Designing a nanobody against a pentapeptide repeat protein

The target was a pentapeptide repeat-containing protein from Nostoc sphaeroides, possibly a single domain of it. The site was a surface of loops that mixed charged, small polar and hydrophobic side chains.

Target sequence: MRPHTAFRLCLYSSQKLQGANLVGALLFEVDLSEADLTGVDLTEAHLEKASLQGATLKGASFDSAELLQTNLSGADLTRADLSFTRLKEAIIFDTKFQDACYNRLTKFSQGFDPVSAGMRWIDID

Starting nanobody (VHH) sequence: QVQLVESGGGLVQPGGSLRLSCAASGSIGRVLSRGWYRQAPGKQRELVAHIHGLGRTYYADSVKGRFTISRDNAKNTVYLQMNSLKPEDTAVYYCNEQSKKRLGGGYGGFEFYNSWGQGTQVTVSS

Here is the predicted structure of the unmutated complex.
């Protein structure tokens, strides 16, 4: 198996990664606090225990991404696609979810209400 | 535009098997999922199974262990293998495709689209 994060660039807090293609990236425990991840494609990425604290993630795709215990405090996920995303035990204090999309397979932290957070349901009824 | 054409429906005895096919042509944005819904007379349409564009599958509890969804990307076709059929599986089966387009320069969010086939009848006689 080849690592999905085969590029040799170090990932840092406050890094500018707008529009980056990070499909399938293995980002376990990385520190991307305050990074500009606007429009990033994190489809199938693994972000378990990573920090995205204060990051800008407007319009990012998290389709099928794994965010178990990811720190999203203060992050801006406005208009992000969270369909099929696993956010179990993610830390979401002051996280913006306005107009972010979700479906029946999105897994949220216990007690989170996506309707109250302004998210948009996208499943077929 | 997307056209979805179902085939493989028919009449089968209880315990029998059928394989449904759904061939797609055309496109609207990036495919998010393809799947099968069914509607029995007098009932609401319900999700049976779907396959995510990257391969992950979902099944309704009522069909788990009996139905298998799969796809052939070269033929742009999804399949529903239905085993151990019961009279309760009698319905019109519809193929569905959900797709998305990114809006506004890559950060304006997404617009989602749904496309439907015309349906194929599955009848499991008692």
């Amino acid at each position: 198996m080849r690592p999905h994060t085969a590029f040799r660039l170090c990932l840092y807090s406050s890094q500018k990664l707008q529009g980056a293609n990070l499909v399938g990236a293995l980002l376990f425990e990385v520190d991307l606090s305050e990074a500009d991840l606007t429009g990033v494609d994190l489809t199938e990425a693994h972000l378990e225990k990573a920090s995205l604290q204060g990051a800008t993630l407007k319009g990012a795709s998290f389709d099928s991404a794994e965010l178990l215990q990811t720190n999203l405090s203060g992050a801006d996920l406005t208009r992000a696609d969270l369909s099929f995303t696993r956010l179990k035990e993610a830390i979401i204090f002051d996280t913006k979810f306005q107009d972010a999309c979700y479906n029946r397979l999105t897994k949220f932290s216990q007690g989170f209400d996506p309707v109250s957070a302004g998210m948009r349901w996208i499943d077929i009824d | 535009q997307v056209q979805l054409v179902e085939s493989g429906g028919g009449l089968v005895q209880p315990g029998g098997s059928l394989r449904l096919s759904c061939a797609a042509s055309g496109s609207i944005g990036r495919v998010l999922s393809r799947g099968w819904y069914r509607q029995a007379p007098g009932k609401q349409r319900e999700l049976v199974a779907h396959i995510h564009g990257l391969g992950r599958t979902y099944y309704a509890d009522s069909v788990k262990g009996r139905f298998t969804i799969s796809r052939d990307n070269a033929k742009n076709t999804v399949y529903l293998q239905m085993n151990s059929l019961k009279p309760e599986d009698t319905a019109v089966y519809y193929c569905n495709e959900q797709s998305k387009k990114r809006l506004g320069g890559g950060y304006g969010g997404f617009e989602f689209y749904n496309s439907w086939g015309q349906g194929t009848q599955v009848t499991v006689s008692s």

Residues are numbered sequentially along each chain, not by an antibody scheme. At the start, the binder's CDR1 reached the target's Asp41 and Phe84, CDR2 lay around Glu44, Ser64, Phe84 and Leu105, and CDR3 stretched from Thr38 past Asp81 to Ile124. Nothing was measured, and every structure and outcome here came from a computational prediction. Each round mutated the working design, meaning the best one so far, and was compared with it.

1. L32K replaced a CDR1 leucine that rested against the target's Phe84. The variant ranked higher and became the working design. Lys32 formed salt bridges with the target's Asp63 and Asp81 and a hydrogen bond to Ser83, while the binder's Gln98 and Asn114 gained contacts with Ile124 and the Asp123 backbone, respectively. A flexible, positively charged side chain probably suited this spot because it could reach two carboxylates that leucine could not satisfy.

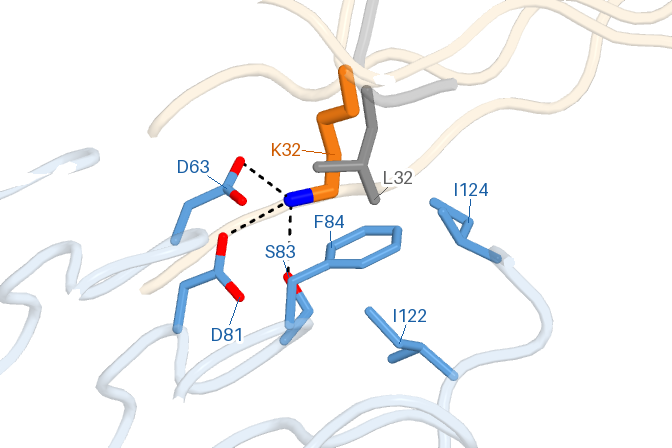
L32K near the target's Asp63, Asp81, Ser83 and Phe84, with the old side chain gray, the new one orange and target residues blue. Each close-up shows one of several predicted models, with close polar atoms joined by dashes; some don't hold up in repeat predictions, and the text doesn't count them.

2. K32L/T57I/G109Y/F110Y touched all three CDRs. Lys32 had bridged the two aspartates, Thr57 had no lasting contact, Gly109 grazed the target's Arg79, and Phe110 lay over Ala60, Ser61 and Asp81. The set ranked lower and was dropped. Leu32 only brushed Asp63, Ile57 found no partner, and Tyr109 leaned on Arg79. Tyr110 kept Asp81 and made a backbone hydrogen bond to Arg120. The lost salt bridges were a likely cost, though no mutation was isolated.

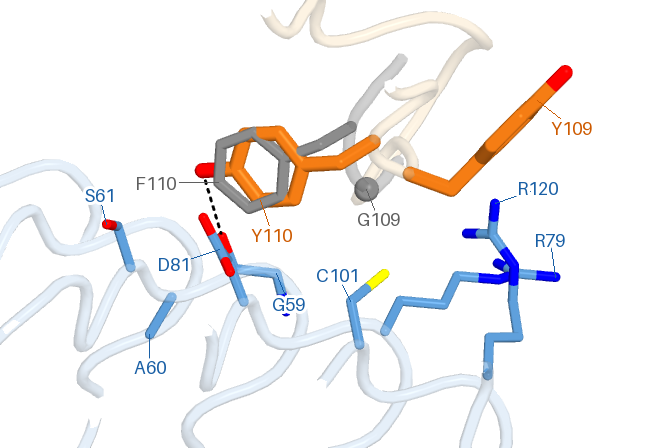
F110Y and G109Y with the target's Ala60, Ser61, Arg79, Asp81 and Arg120.

3. H52F changed a CDR2 histidine that hydrogen-bonded to the target's Ser64 and touched Phe84. The ranking hardly moved, so His52 stayed. Phe52 kept the Phe84 contact without the hydrogen bond, and the binder's framework Tyr37 met Asp125. This suggested that a ring against Phe84 was enough here.

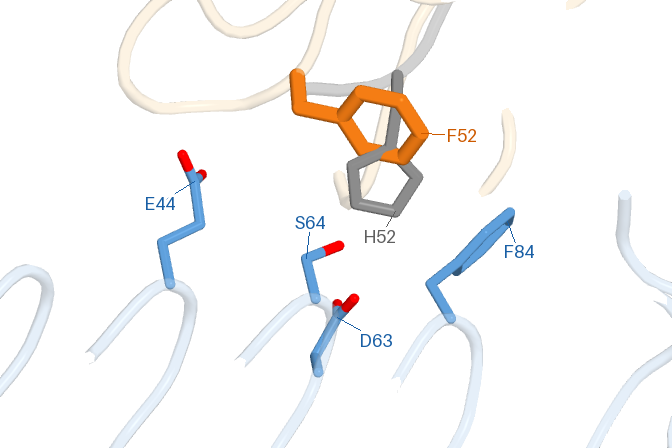
H52F beside the target's Asp63, Ser64 and Phe84.

4. F112V acted on a CDR3 ring that sat against the target's Asp81, Cys101 and Ile122. It ranked lower, and Phe112 was retained. Val112 reached only Ile122, and the binder's Gln98, Arg102 and Asn114 lost contacts, although CDR2 gained some. The short, branched valine was probably unable to span the surface that the ring had covered.

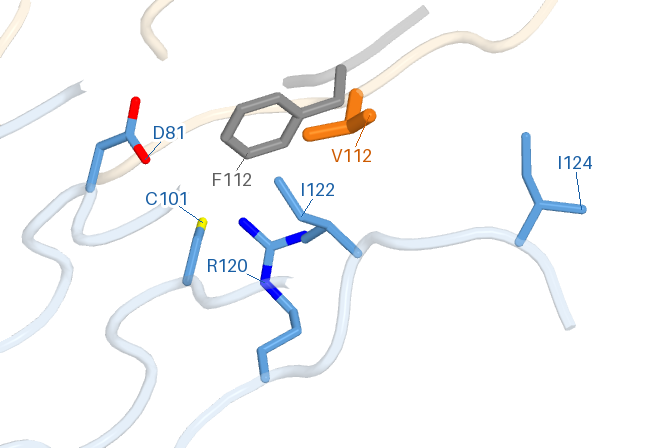
F112V with the target's Asp81, Cys101 and Ile122.

5. K32L/Q98K/K100R/F112Y changed Lys32 and Phe112 along with two other CDR3 residues: Gln98, which touched the target's Ile124, and Lys100, which bonded to Ser61 and paired with Asp81. The combination ranked lower and was set aside. Lys98 and Arg100 kept their predecessors' contacts, and Tyr112 hydrogen-bonded to Asp81 while touching Cys101, Ile122 and Ile124. Leu32 lay against Ile124 instead of the aspartates. As in round 2, losing Lys32 was a plausible but unproven cause.

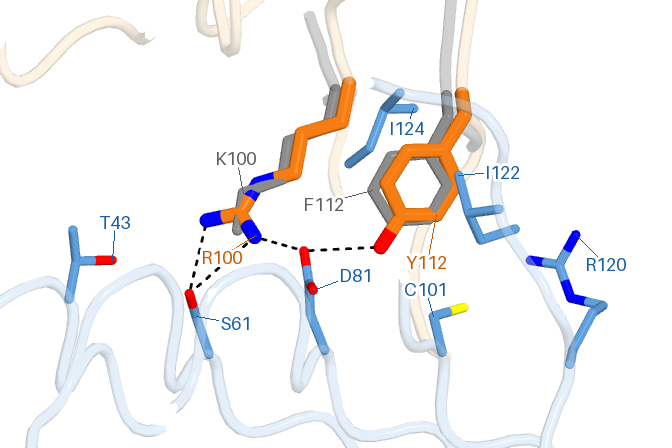
F112Y and K100R near the target's Ser61, Asp81, Cys101 and Ile122.

6. Y107I exchanged a CDR3 tyrosine that lay on the target's Thr38. The two designs ranked about level, and the working design was unchanged. Ile107 still covered Thr38 and added a backbone hydrogen bond to Arg79, while the binder's Phe110 reached Gly59. The Thr38 contact apparently did not require an aromatic ring.

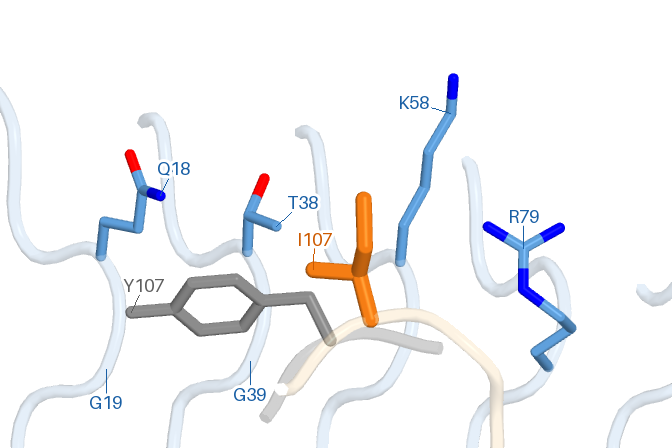
Y107I next to the target's Thr38, Gly39 and Arg79.

7. G106M/F110Y/Y113D/N114F fell entirely within CDR3. Gly106 had skimmed the target's Gly39, Phe110 covered Ala60, Ser61 and Asp81, Tyr113 had no stable partner, and Asn114 bonded to the Asp123 backbone. The result ranked about the same and was not adopted. Met106 spread over Gln18, Gly19, Thr38 and Gly39, Tyr110 hydrogen-bonded to Gly59 and Arg120, Phe114 met Ile124, and Asp113 stayed free. Losses elsewhere, including the salt bridge from the binder's Arg30 to Asp41, may have offset these gains.

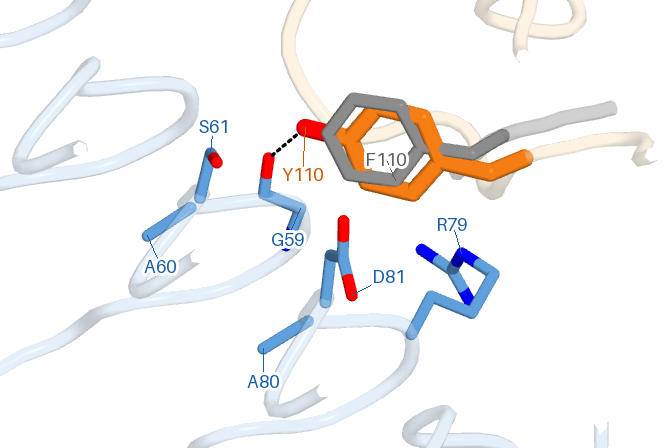
F110Y among the target's Gly59, Ala60, Ser61 and Asp81.

8. R30K/H50L/H52F/Y107H altered Arg30 in CDR1, which paired with the target's Asp41, the CDR2 histidines on Phe84, and Tyr107 on Thr38. This set ranked higher, and all four mutations were carried forward. Lys30 kept the salt bridge, Leu50 and Phe52 both pressed against Phe84, and His107 held Thr38 while its backbone bonded to Arg79. More hydrophobic surroundings for Phe84 may have helped. However, H52F alone had been neutral, and no single mutation could be credited.

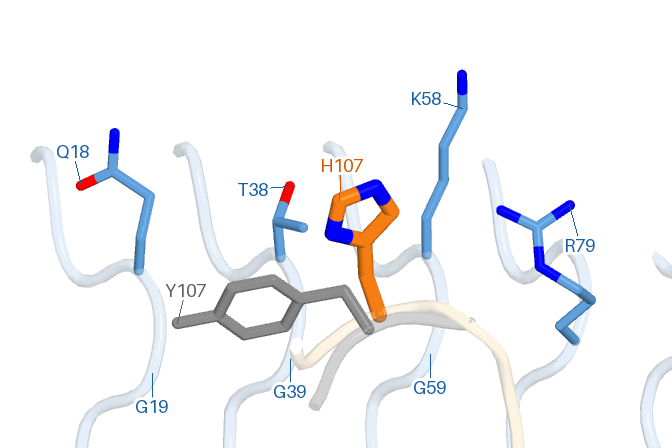
Y107H with the target's Thr38, Gly39 and Arg79.

9. G55N replaced a CDR2 glycine in faint contact with the target's Glu44. Ranking higher, it became the working design. Asn55 itself held no steady contact, so direct interactions did not explain the result. Elsewhere, the binder's Ser33, Leu47 and Phe52 gained contacts with Phe84, Arg104 and Leu105, respectively, as Gly53 and Leu54 drew back from Glu44. The loop may have settled differently, toward the hydrophobic patch.

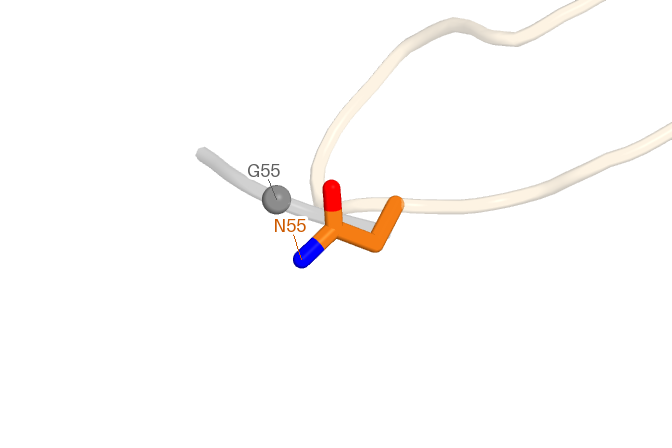
G55N, with no target residue near enough to be drawn.

10. F112L returned to the ring lying against the target's Asp81, Cys101 and Ile122. The leucine variant ranked lower and was discarded. Like valine, Leu112 touched only Ile122. Hydrophobicity alone thus seemed insufficient, and the reach and flat shape of phenylalanine probably mattered.

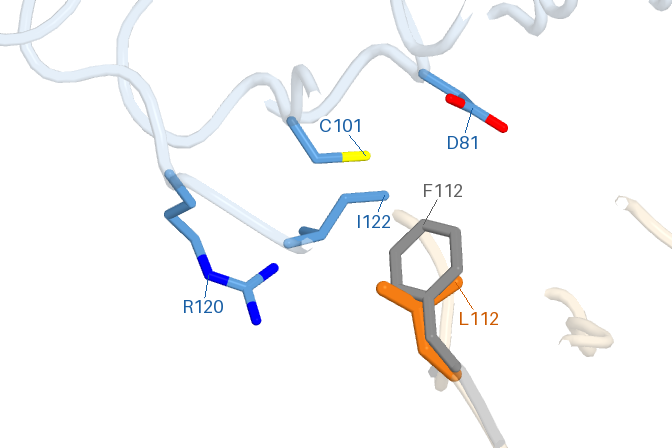
F112L beside the target's Asp81, Cys101 and Ile122.

11. G108N changed a CDR3 glycine at the edge of the target's Arg79. There was little difference in rank, and Gly108 remained. Asn108 made the same glancing contact, which suggested that the position had room for this side chain but offered it no useful partner.

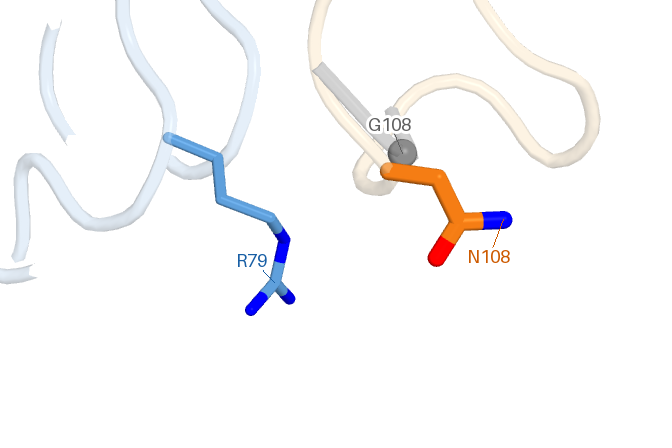
G108N near the target's Arg79.

12. In S33Q/L50V/K100N/G106F, the original Ser33 of CDR1 and Leu50 had both touched the target's Phe84. Lys100 had bonded to Ser61 and paired with Asp63 and Asp81, and Gly106 had grazed Gly39 and Gly59. The variant ranked far lower and was rejected. Gln33 stayed on Phe84 and Phe106 covered Gln18, Gly19 and Thr38, but Val50 lost contact and Asn100 scarcely reached Asp81. Removing a positive charge from the acidic center was probably costly, though its share could not be separated from the rest.

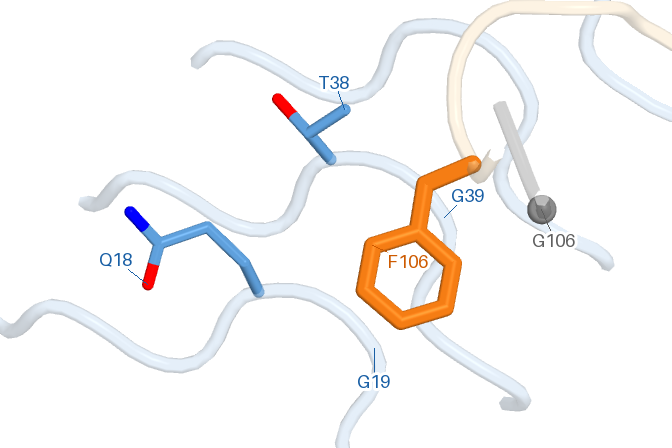
G106F with the target's Gln18, Gly19, Thr38 and Gly39.

13. G109L substituted a CDR3 glycine that lightly touched the target's Gly59 and Arg79. It ranked lower, leaving Gly109 in place. Leu109 rested on Arg79 and nothing was lost elsewhere, so the contacts gave no clear explanation. The loop may have needed the backbone freedom of glycine.

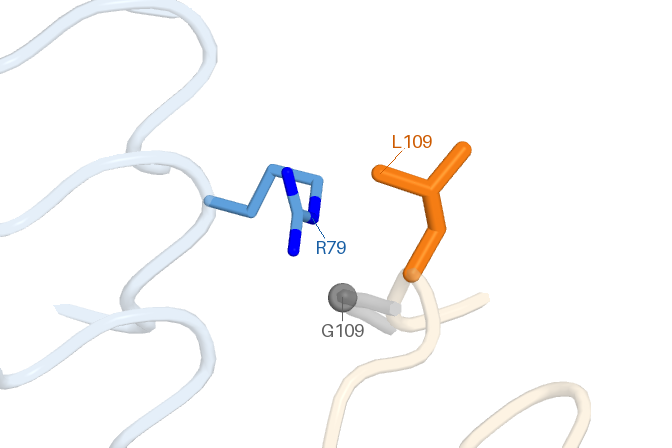
G109L beside the target's Arg79.

14. G53A added a methyl group to a CDR2 residue that just brushed the target's Glu44 and Ser64. The design ranked lower and was not kept. The Ala53 backbone bonded to Glu44, and the binder's Leu54 returned there too. Meanwhile Ser33 lost Phe84, Phe52 lost Leu105, and Arg56 lost its bond to the Ser64 backbone. This looked like a partial reversal of the shift in round 9.

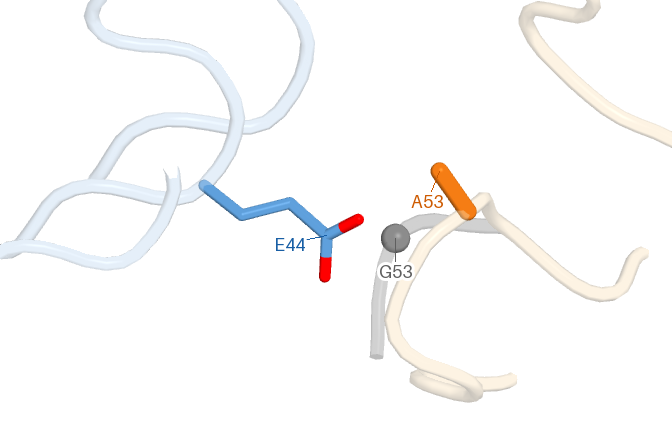
G53A near the target's Glu44, with the old binder laid onto the new pose.

15. K32R/G53P/L54T/R56M changed Lys32 at the aspartate pair, Gly53 and Leu54 at the fringe of the target's Glu44, and Arg56, which bonded to the Ser64 backbone close to the like-charged Arg86. It ranked far lower, and the working design stood. Arg32 kept Asp63 and Ser83 and touched Phe84, but no longer paired with Asp81. Thr54 bonded to Glu44, whereas Pro53 and Met56 had no lasting contacts. The missing salt bridge and a proline-constrained CDR2 were both possible causes.

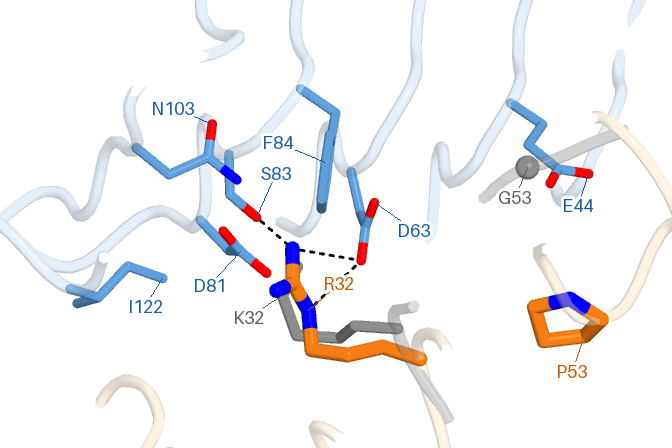
K32R and G53P with the target's Glu44, Asp63, Asp81, Ser83 and Phe84.

16. L50H/S99T/G109N/F112Y involved Leu50 on the target's Phe84, the unengaged Ser99 of CDR3, Gly109 near Gly59 and Arg79, and Phe112 on Asp81, Cys101 and Ile122. This variant ranked far lower and was dropped. The prediction could not place the binder reliably, so there were no new contacts to interpret. Every earlier variant at position 109 or 112 had also ranked lower, which made those mutations reasonable suspects.

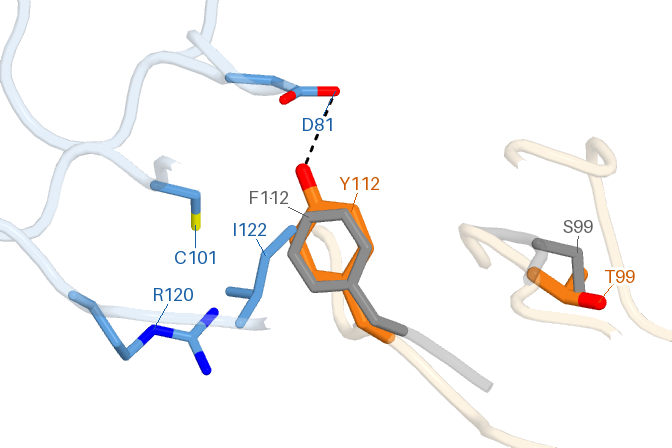
F112Y and S99T with the target's Asp81, Cys101, Arg120 and Ile122.

The best design overall came from round 9 and carried R30K/L32K/H50L/H52F/G55N/Y107H. It ranked far higher than the start, and its interface was predicted with confidence.

Final sequence: QVQLVESGGGLVQPGGSLRLSCAASGSIGKVKSRGWYRQAPGKQRELVALIFGLNRTYYADSVKGRFTISRDNAKNTVYLQMNSLKPEDTAVYYCNEQSKKRLGGGHGGFEFYNSWGQGTQVTVSS

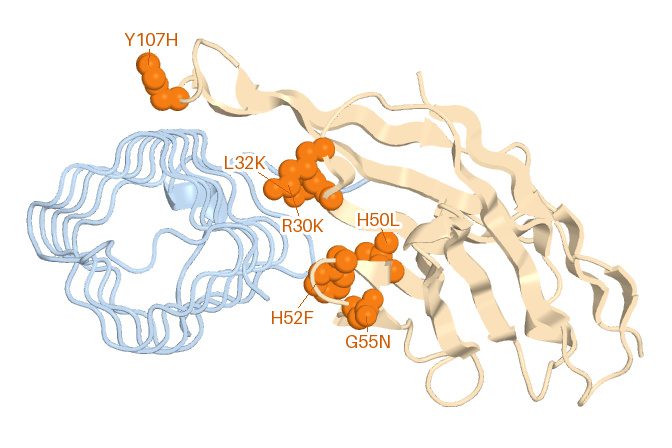
The whole final complex, with the target pale blue, the binder pale orange and side chains that differ from the start as orange spheres.

The predictions favored positive charge facing the target's acidic center, with the binder's Lys32 and Lys100 each pairing with Asp63 and Asp81. The evidence was clearest for Lys32, which was tested alone. At binder position 30, either lysine or arginine paired with Asp41.

Around those charges, the predictions favored well-fitted hydrophobic side chains. The binder's Leu50 and Phe52 covered the target's Phe84, Phe110 lay across Gly59 to Ser61, and Phe112 spanned Asp81, Cys101 and Ile122, while the unchanged framework Tyr37 and Trp116 met Ile124. Position 107 accepted different side chains against Thr38. Loop shape appeared to count as well, with asparagine preferred at binder position 55 and glycine at 53 and 109.

The changes to avoid, by these predictions, were smaller aliphatic residues at 112, side chains at 53 or 109, and combinations that removed either central lysine. Extra contact with the target's Glu44 or the edge around Gln18 did not come with a higher rank.